# Side-chain replacements in a minibinder against a Mesorhizobium immunoglobulin-like protein

The target is the bacterial spore germination immunoglobulin-like domain-containing protein from Mesorhizobium.

Target sequence: MEVTVRGTLPVGDTTENVTYFILDTAKRAIVGQVILPKAVPRSLAVSLTVKVPSTAGSLAIGTFDDGGNFQVASFLRVEIPAVDPSADRSDGAVGPSGR

Starting binder sequence: SFEEIEPGRKRRLLEDFDINGKYRLRLYEIREEDDDGNIKYIFKAIVYDVDPETGEEEFVQSVRLEFDDENEYDIVLKLFYDMADDMIEKLKNQ

The predicted pose of the binder on its target:
């Protein structure tokens, strides 16, 4: 299945990127990951569509600290879209069978 | 170079990367104009899996950055390309 992650990136003066992990909290399993800028000079809206296993239940997005503990990225929210993730896909040339 | 994909929405391809024959990463700029003439700028990166036997592409993920201040265009474009460089390096190592 596909899920949407939405939020606003933190404001800051850096060019670093961060890998965020999508965690199935019930299974304690990483089901996805995405790279985003760590911060931006002015507030930016982000939207992602990520393919995850259909058996995924409660999902969180965040990073792991030095002790291996999962830290939720509070500026990002995982949303299960009403089966309309296609807005993020339709801008690309995607389609089997030449559609 | 902009192609109108629907009324008030136009797109151009910035980059089309082949990554080890296993992934494809396409970068797009999209501009959306509302009824009042306001423009939203969108940079979108889309990752696909490539079937090595058929060449068929399957969606993996997309990342969309959007802003409405044209004065931010150059700085956001730089951030977008920096992000894409890291995406490429990650995909090369998979």
């Amino acid at each position: 299945m596909e899920v949407t992650v939405r939020g606003t990136l933190p404001v800051g003066d850096t060019t670093e990127n961060v890998t965020y992990f999508i965690l199935d909290t019930a299974k304690r399993a990483i089901v996805g990951q995405v790279i985003l800028p760590k911060a931006v000079p002015r507030s930016l809206a982000v939207s992602l569509t990520v393919k995850v296993p259909s058996t995924a239940g409660s999902l969180a997005i965040g990073t792991f600290d030095d002790g291996g503990n999962f830290q939720v990225a509070s500026f990002l929210r995982v949303e299960i879209p009403a089966v309309d993730p296609s807005a993020d896909r339709s801008d690309g040339a995607v389609g089997p069978s030449g559609r | 170079s902009f192609e109108e994909i629907e009324p008030g929405r136009k797109r151009r391809l910035l980059e089309d990367f082949d990554i080890n024959g296993k992934y494809r990463l396409r970068l797009y700029e999209i501009r959306e104009e509302d009824d009042d003439g306001n423009i939203k700028y969108i940079f979108k990166a889309i990752v696909y899996d490539v079937d090595p036997e058929t060449g068929e592409e399957e969606f993996v993920q997309s990342v969309r950055l959007e802003f409405d201040d044209e004065n931010e265009y150059d700085i956001v474009l730089k951030l977008f390309y920096d992000m894409a460089d890291d995406m490429i390096e990650k995909l090369k190592n998979q």

All structures and binding effects described here are computed predictions, not measurements.

## L65K + D86N

In the starting binder, the first parent, L65 on strand 5 grazes target L9, A45 and V46, while D86 on helix 1 hydrogen-bonds to target N17 and rests against N17 and I35. Predicted affinity decreases sharply, and the variant is dropped. It has no reliable pose, so the cause is uncertain: a charge near nonpolar residues or disturbed bonding to N17 could each be costly.

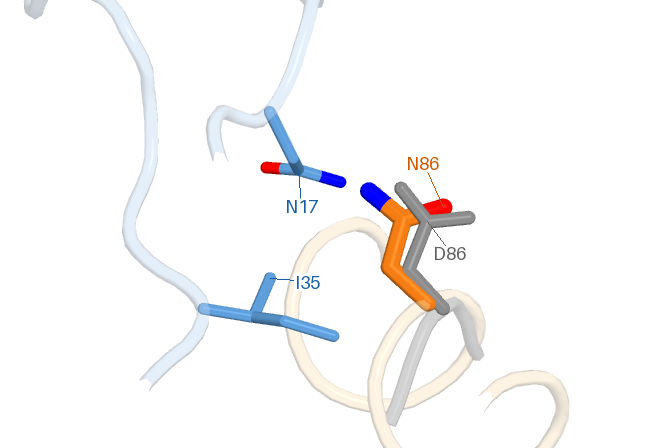
D86N laid onto the parent's pose, with the old side chain gray, the new one orange, and target N17 and I35 blue. Each close-up shows one of several predicted models, with close polar atoms joined by dashes; the description keeps to bonds found in a majority of the models.

## Q61Y + D86I

Binder Q61, on strand 5, hydrogen-bonds to the backbone of target Q33 and contacts V50; D86 meets target N17 and I35. The modelled interaction gets much weaker, and the parent stays. Again the variant cannot be placed reliably. Isoleucine cannot supply aspartate's side-chain hydrogen bond, and tyrosine adds bulk, but their effects cannot be separated.

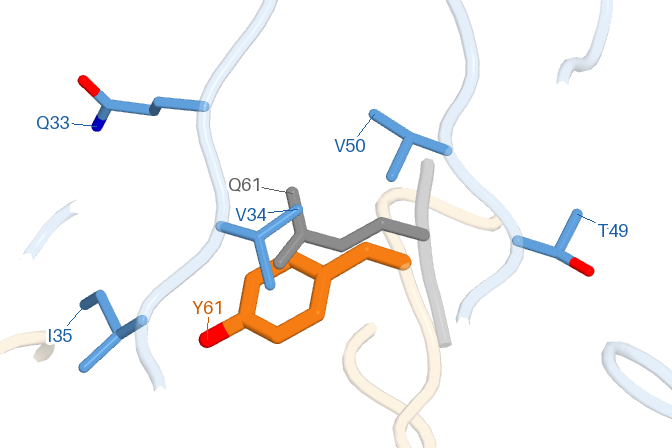
Q61Y with target Q33, V34, I35, T49 and V50.

## R64Q + I75E

On strand 5, binder R64 pairs its backbone with target S47 and forms a salt bridge with target D88. On the helix, I75 lies against target P41. Predicted affinity increases, and this variant becomes the parent. Q64 and E75 keep the S47 and P41 contacts, while both position 64 and binder K44 lose hold of D88. These contacts do not explain the gain.

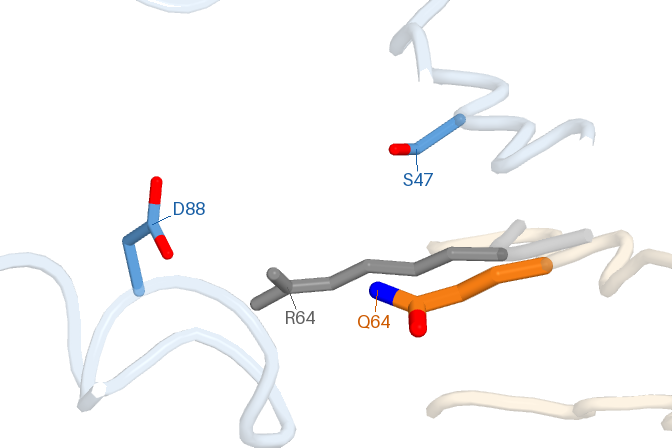
R64Q with target S47 and D88.

## I5L + Q61V

Binder I5, on strand 1, brushes target D91, and Q61 meets target Q33 and V50. Predicted affinity is about the same, so neither replacement is kept. L5 has no stable contact, and V61 gives up the hydrogen bond but touches target V34 and V50. Nonpolar contact may compensate for the lost bond.

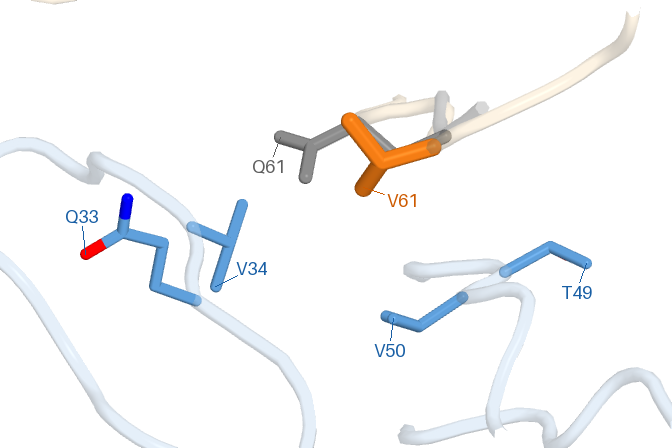
Q61V with target Q33, V34, T49 and V50.

## D69Q + Q94H

Both positions lie in binder loops. D69, salt-bridged to target R42 in the starting design, has no lasting contact in this parent, and Q94 only skims target Q33. The modelled interaction is essentially unchanged, and the parent stays. Neither new residue engages the target steadily, consistent with peripheral roles.

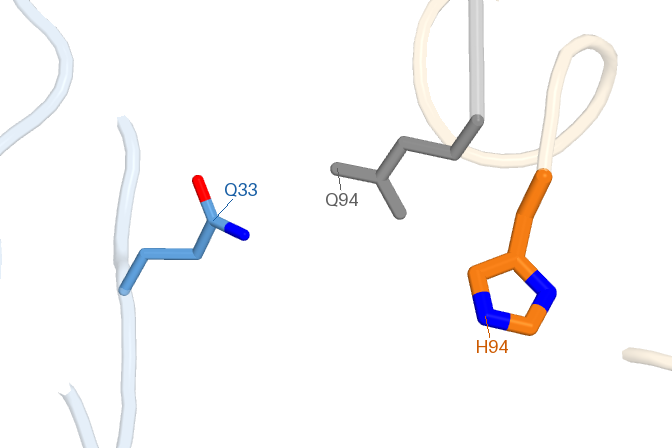
Q94H with target Q33.

## D69A

Here binder D69, which lacks a regular target partner, is replaced alone. Predicted affinity holds level, and alanine is not adopted. It also makes no stable contact, suggesting that this loop carboxylate contributes little.

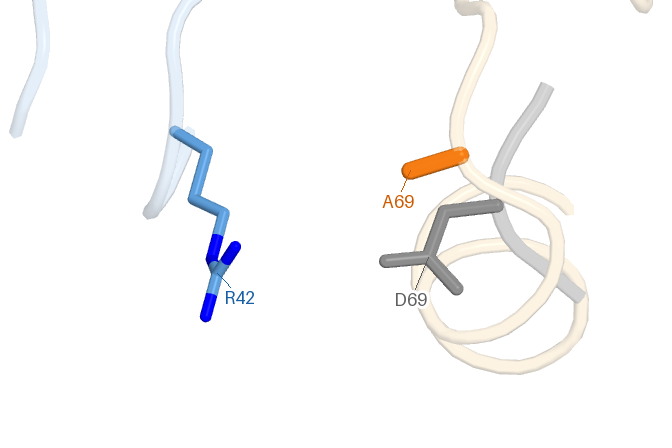
D69A with target R42.

## Q61Y + E72L

Binder Q61 contacts target Q33 and V50, while helix residue E72 lies against target R42 and forms a salt bridge with it. A large decrease in predicted affinity follows, and the parent is retained. Y61 touches target V34 and V50 without the hydrogen bond, and L72 touches target P41 and R42 without the charge pair. Those losses, or tyrosine's bulk, may outweigh new contacts from binder L65 to target P37 and binder D82 to target K38.

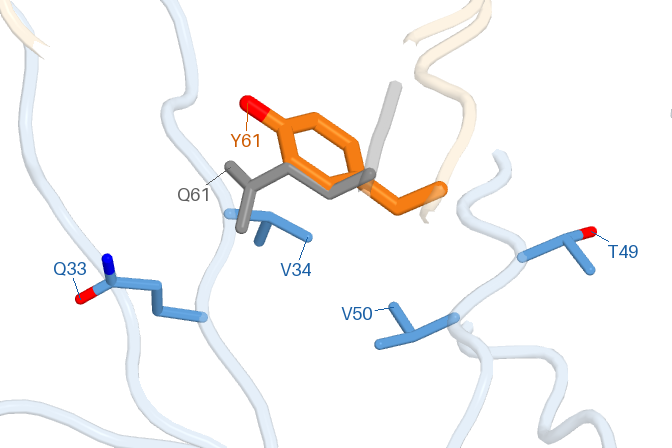
Q61Y with target Q33, V34, T49 and V50.

## E58D + Q61N

Two side chains on binder strand 5 are shortened: E58, salt-bridged to target K51, and Q61, bonded to target Q33. The modelled interaction is about as strong as before, and neither replacement carries forward. D58 loses the salt bridge, whereas N61 retains the Q33 bond and V50 contact. Binder F59 and V63 gain contacts with target K51 and V34, respectively, so the bridge may be either dispensable or compensated.

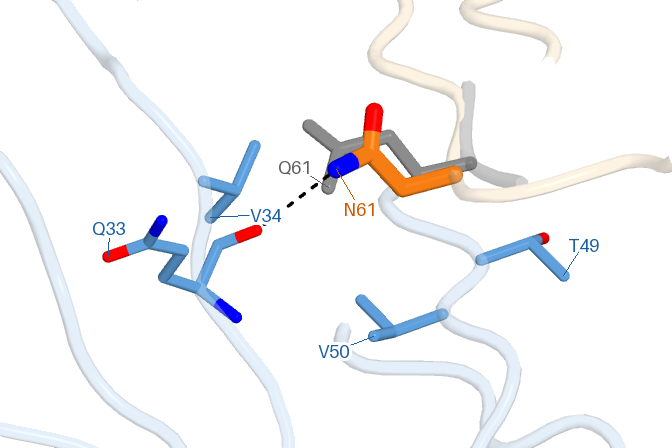
Q61N with target Q33, V34, T49 and V50.

## Q64R + D82N

Binder Q64 pairs with target S47, and the backbone of helix residue D82 hydrogen-bonds to target N17. Predicted affinity shows no clear change, leaving the parent in place. R64 keeps the pairing without recovering its salt bridge, and N82 adds a hydrogen bond to the backbone of target T15. Position 64 probably accepts either residue because the pairing uses main-chain atoms.

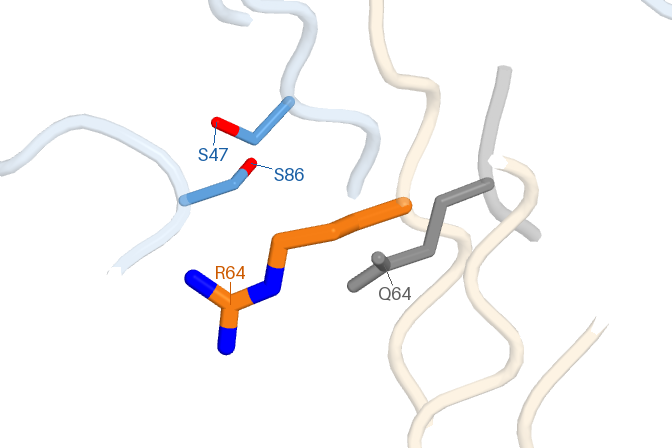
Q64R with target S47 and S86.

## Q61Y + K90F

Binder Q61 meets target Q33 and V50; K90, late in the helix, hydrogen-bonds to target T19 and lies across Q33 and I35. The modelled interaction gets weaker, and the variant is set aside. Y61 contacts target V34 and V50, and F90 keeps Q33 and I35, but both hydrogen bonds disappear. The binder shifts, gaining contacts through L65 and L79 while F67 leaves target L44 and E75 leaves target P41. Tyrosine at 61 recurs in three weaker variants, which makes it suspect, although it always has a partner replacement.

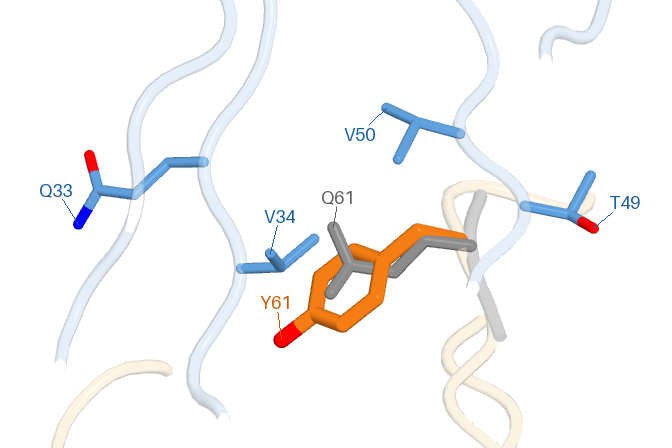
Q61Y with target Q33, V34, T49 and V50.

## L79I

Binder L79, on the helix, rests against target V40. With isoleucine, predicted affinity increases, giving a new parent. I79 reaches target P37 and P41 as well as V40. Branching closer to the backbone appears to fit this nonpolar, proline-rich surface better at the same side-chain size.

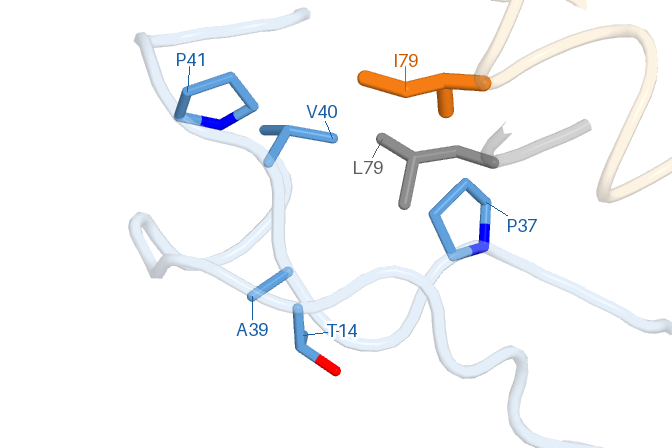
L79I with target T14, P37, A39, V40 and P41.

## M83E

One helical turn further on, binder M83 covers target I35, L36 and P37. Predicted affinity decreases, so methionine stays. E83 keeps I35 and P37 but loses L36, and side contacts from binder F59 to target D88 and binder E66 to target A45 also lapse. The likely cost is drawing a carboxylate out of water onto a hydrophobic patch.

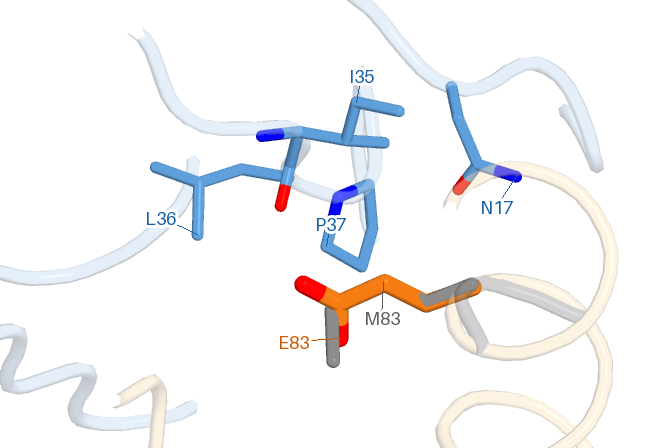
M83E with target N17, I35, L36 and P37.

## I5V + E6Y

On binder strand 1, I5 now grazes target G92, and E6 has no persistent partner. The modelled interaction stays much the same, as does the choice of parent. V5 contacts target S90, Y6 remains unengaged, and binder R11 gains a hydrogen bond to the backbone of target A93. Contacts with this possibly flexible target tail seem to count for little.

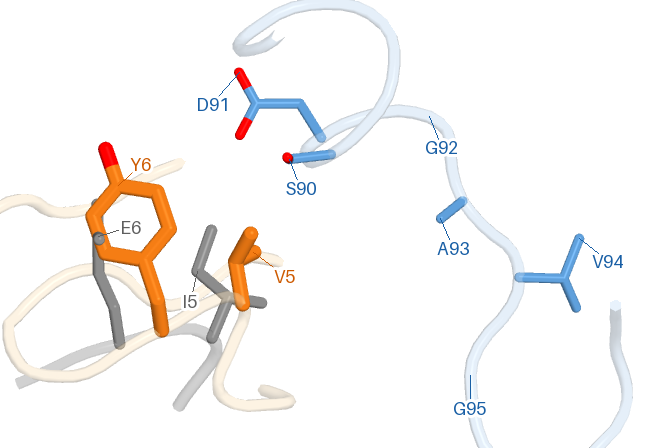
I5V + E6Y with target S90, D91, G92, A93, V94 and G95.

## E66D

Binder E66, on strand 5, sits against target A45 and shares a backbone hydrogen bond with it. Predicted affinity is effectively unaltered, and glutamate is retained. D66 loses the packing but preserves the backbone bond, probably the more important contact.

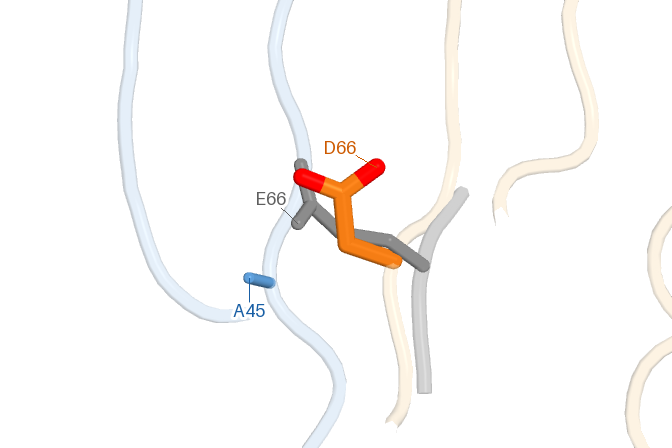
E66D with target A45.

## Y48F

Binder Y48, on strand 4, makes only glancing contact with target R89 and S90. Removing its hydroxyl leaves the modelled interaction about equal, and the parent stands. F48 has no stable target contact, as suits a marginal position.

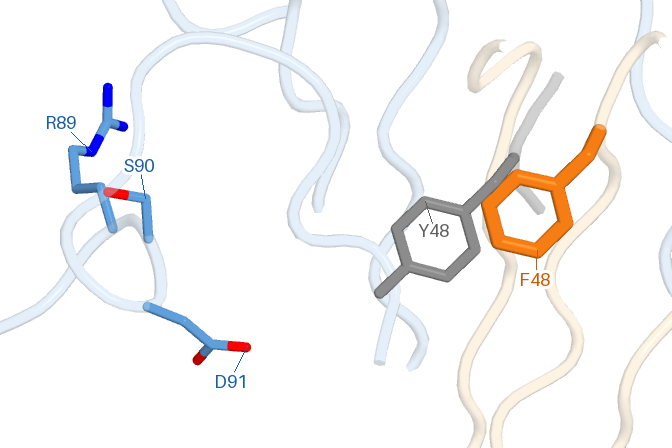
Y48F with target R89, S90 and D91.

## D82N + K90W

On the binder helix, D82 bonds through its backbone to target N17, while K90 now hydrogen-bonds to target Q33 and lies against Q33 and I35. The modelled interaction gets stronger, and both replacements enter the parent. N82 adds a bond to the backbone of target T15, and W90 covers Q33 and I35 without lysine's hydrogen bond. The broad indole ring may pack better, and D82N brings no net gain when paired with Q64R. Neither is tested alone, however, so the credit remains with the pair.

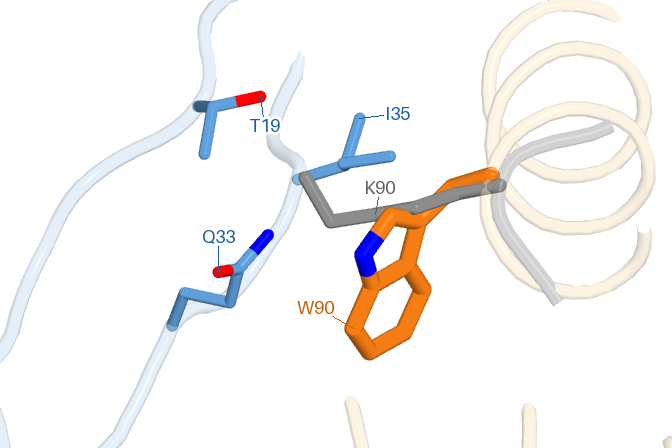
K90W with target T19, Q33 and I35.

## E58D

In this parent, binder E58 on strand 5 only just reaches target K51. Predicted affinity remains similar, and the replacement is not kept. D58 makes no lasting contact, while binder R9 gains a salt bridge with target D91. There is probably little to lose at position 58.

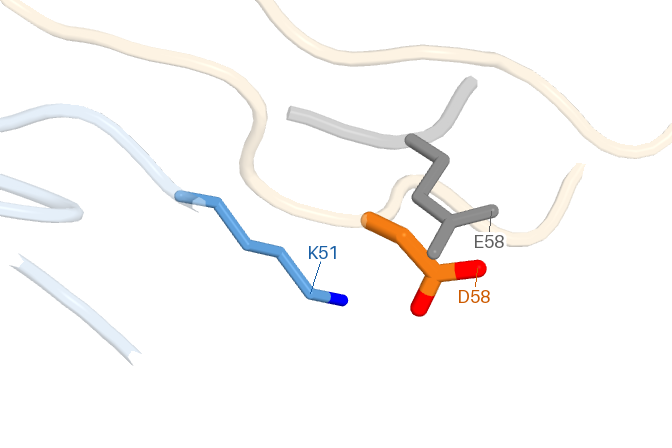
E58D with target K51.

## R64Q + I75E + L79I + D82N + K90W

The best design of the series carries these five replacements. Its predicted affinity is far higher than that of the starting binder, and its interface is modelled with confidence.

Final binder sequence: SFEEIEPGRKRRLLEDFDINGKYRLRLYEIREEDDDGNIKYIFKAIVYDVDPETGEEEFVQSVQLEFDDENEYDEVLKIFYNMADDMIEWLKNQ

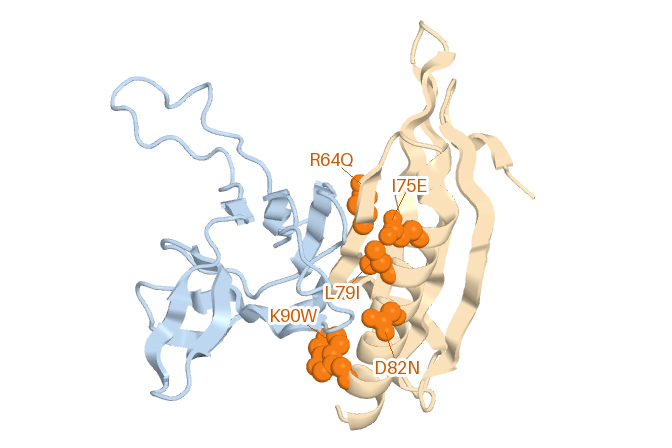
The final complex, with the target pale blue, the binder pale orange, and side chains that differ from the start as orange spheres.

## What the target wants from a binder

The predictions favor a paired strand with a helix packed alongside. Binder V60, S62, Q64 and E66 form backbone hydrogen bonds with target K51, T49, S47 and A45, and positions 64 and 66 tolerate the polar alternatives tried. Between them, nonpolar binder V63, L65 and F67 meet target L48, V46 and L44. Position 61 accommodates glutamine, asparagine or valine.

On the binder helix, the predictions favor isoleucine at 79 against target P37 and V40, and hydrophobic methionine at 83 over target I35, L36 and P37. They also favor asparagine at 82 together with tryptophan at 90, which respectively bond to target T15 and cover target Q33 and I35. Glutamate at 75, introduced with Q64, lies against target P41. Binder E72 and D86, the partners of target R42 and N17, seem worth preserving, though the evidence comes from paired replacements.

The clearest thing to avoid is a negative charge at binder position 83. Tyrosine at 61 and lysine at 65 also accompany lower predicted affinity, without being isolated as causes. The replacements tried at peripheral binder positions 5, 6, 48, 58, 69 and 94 offer no clear predicted benefit.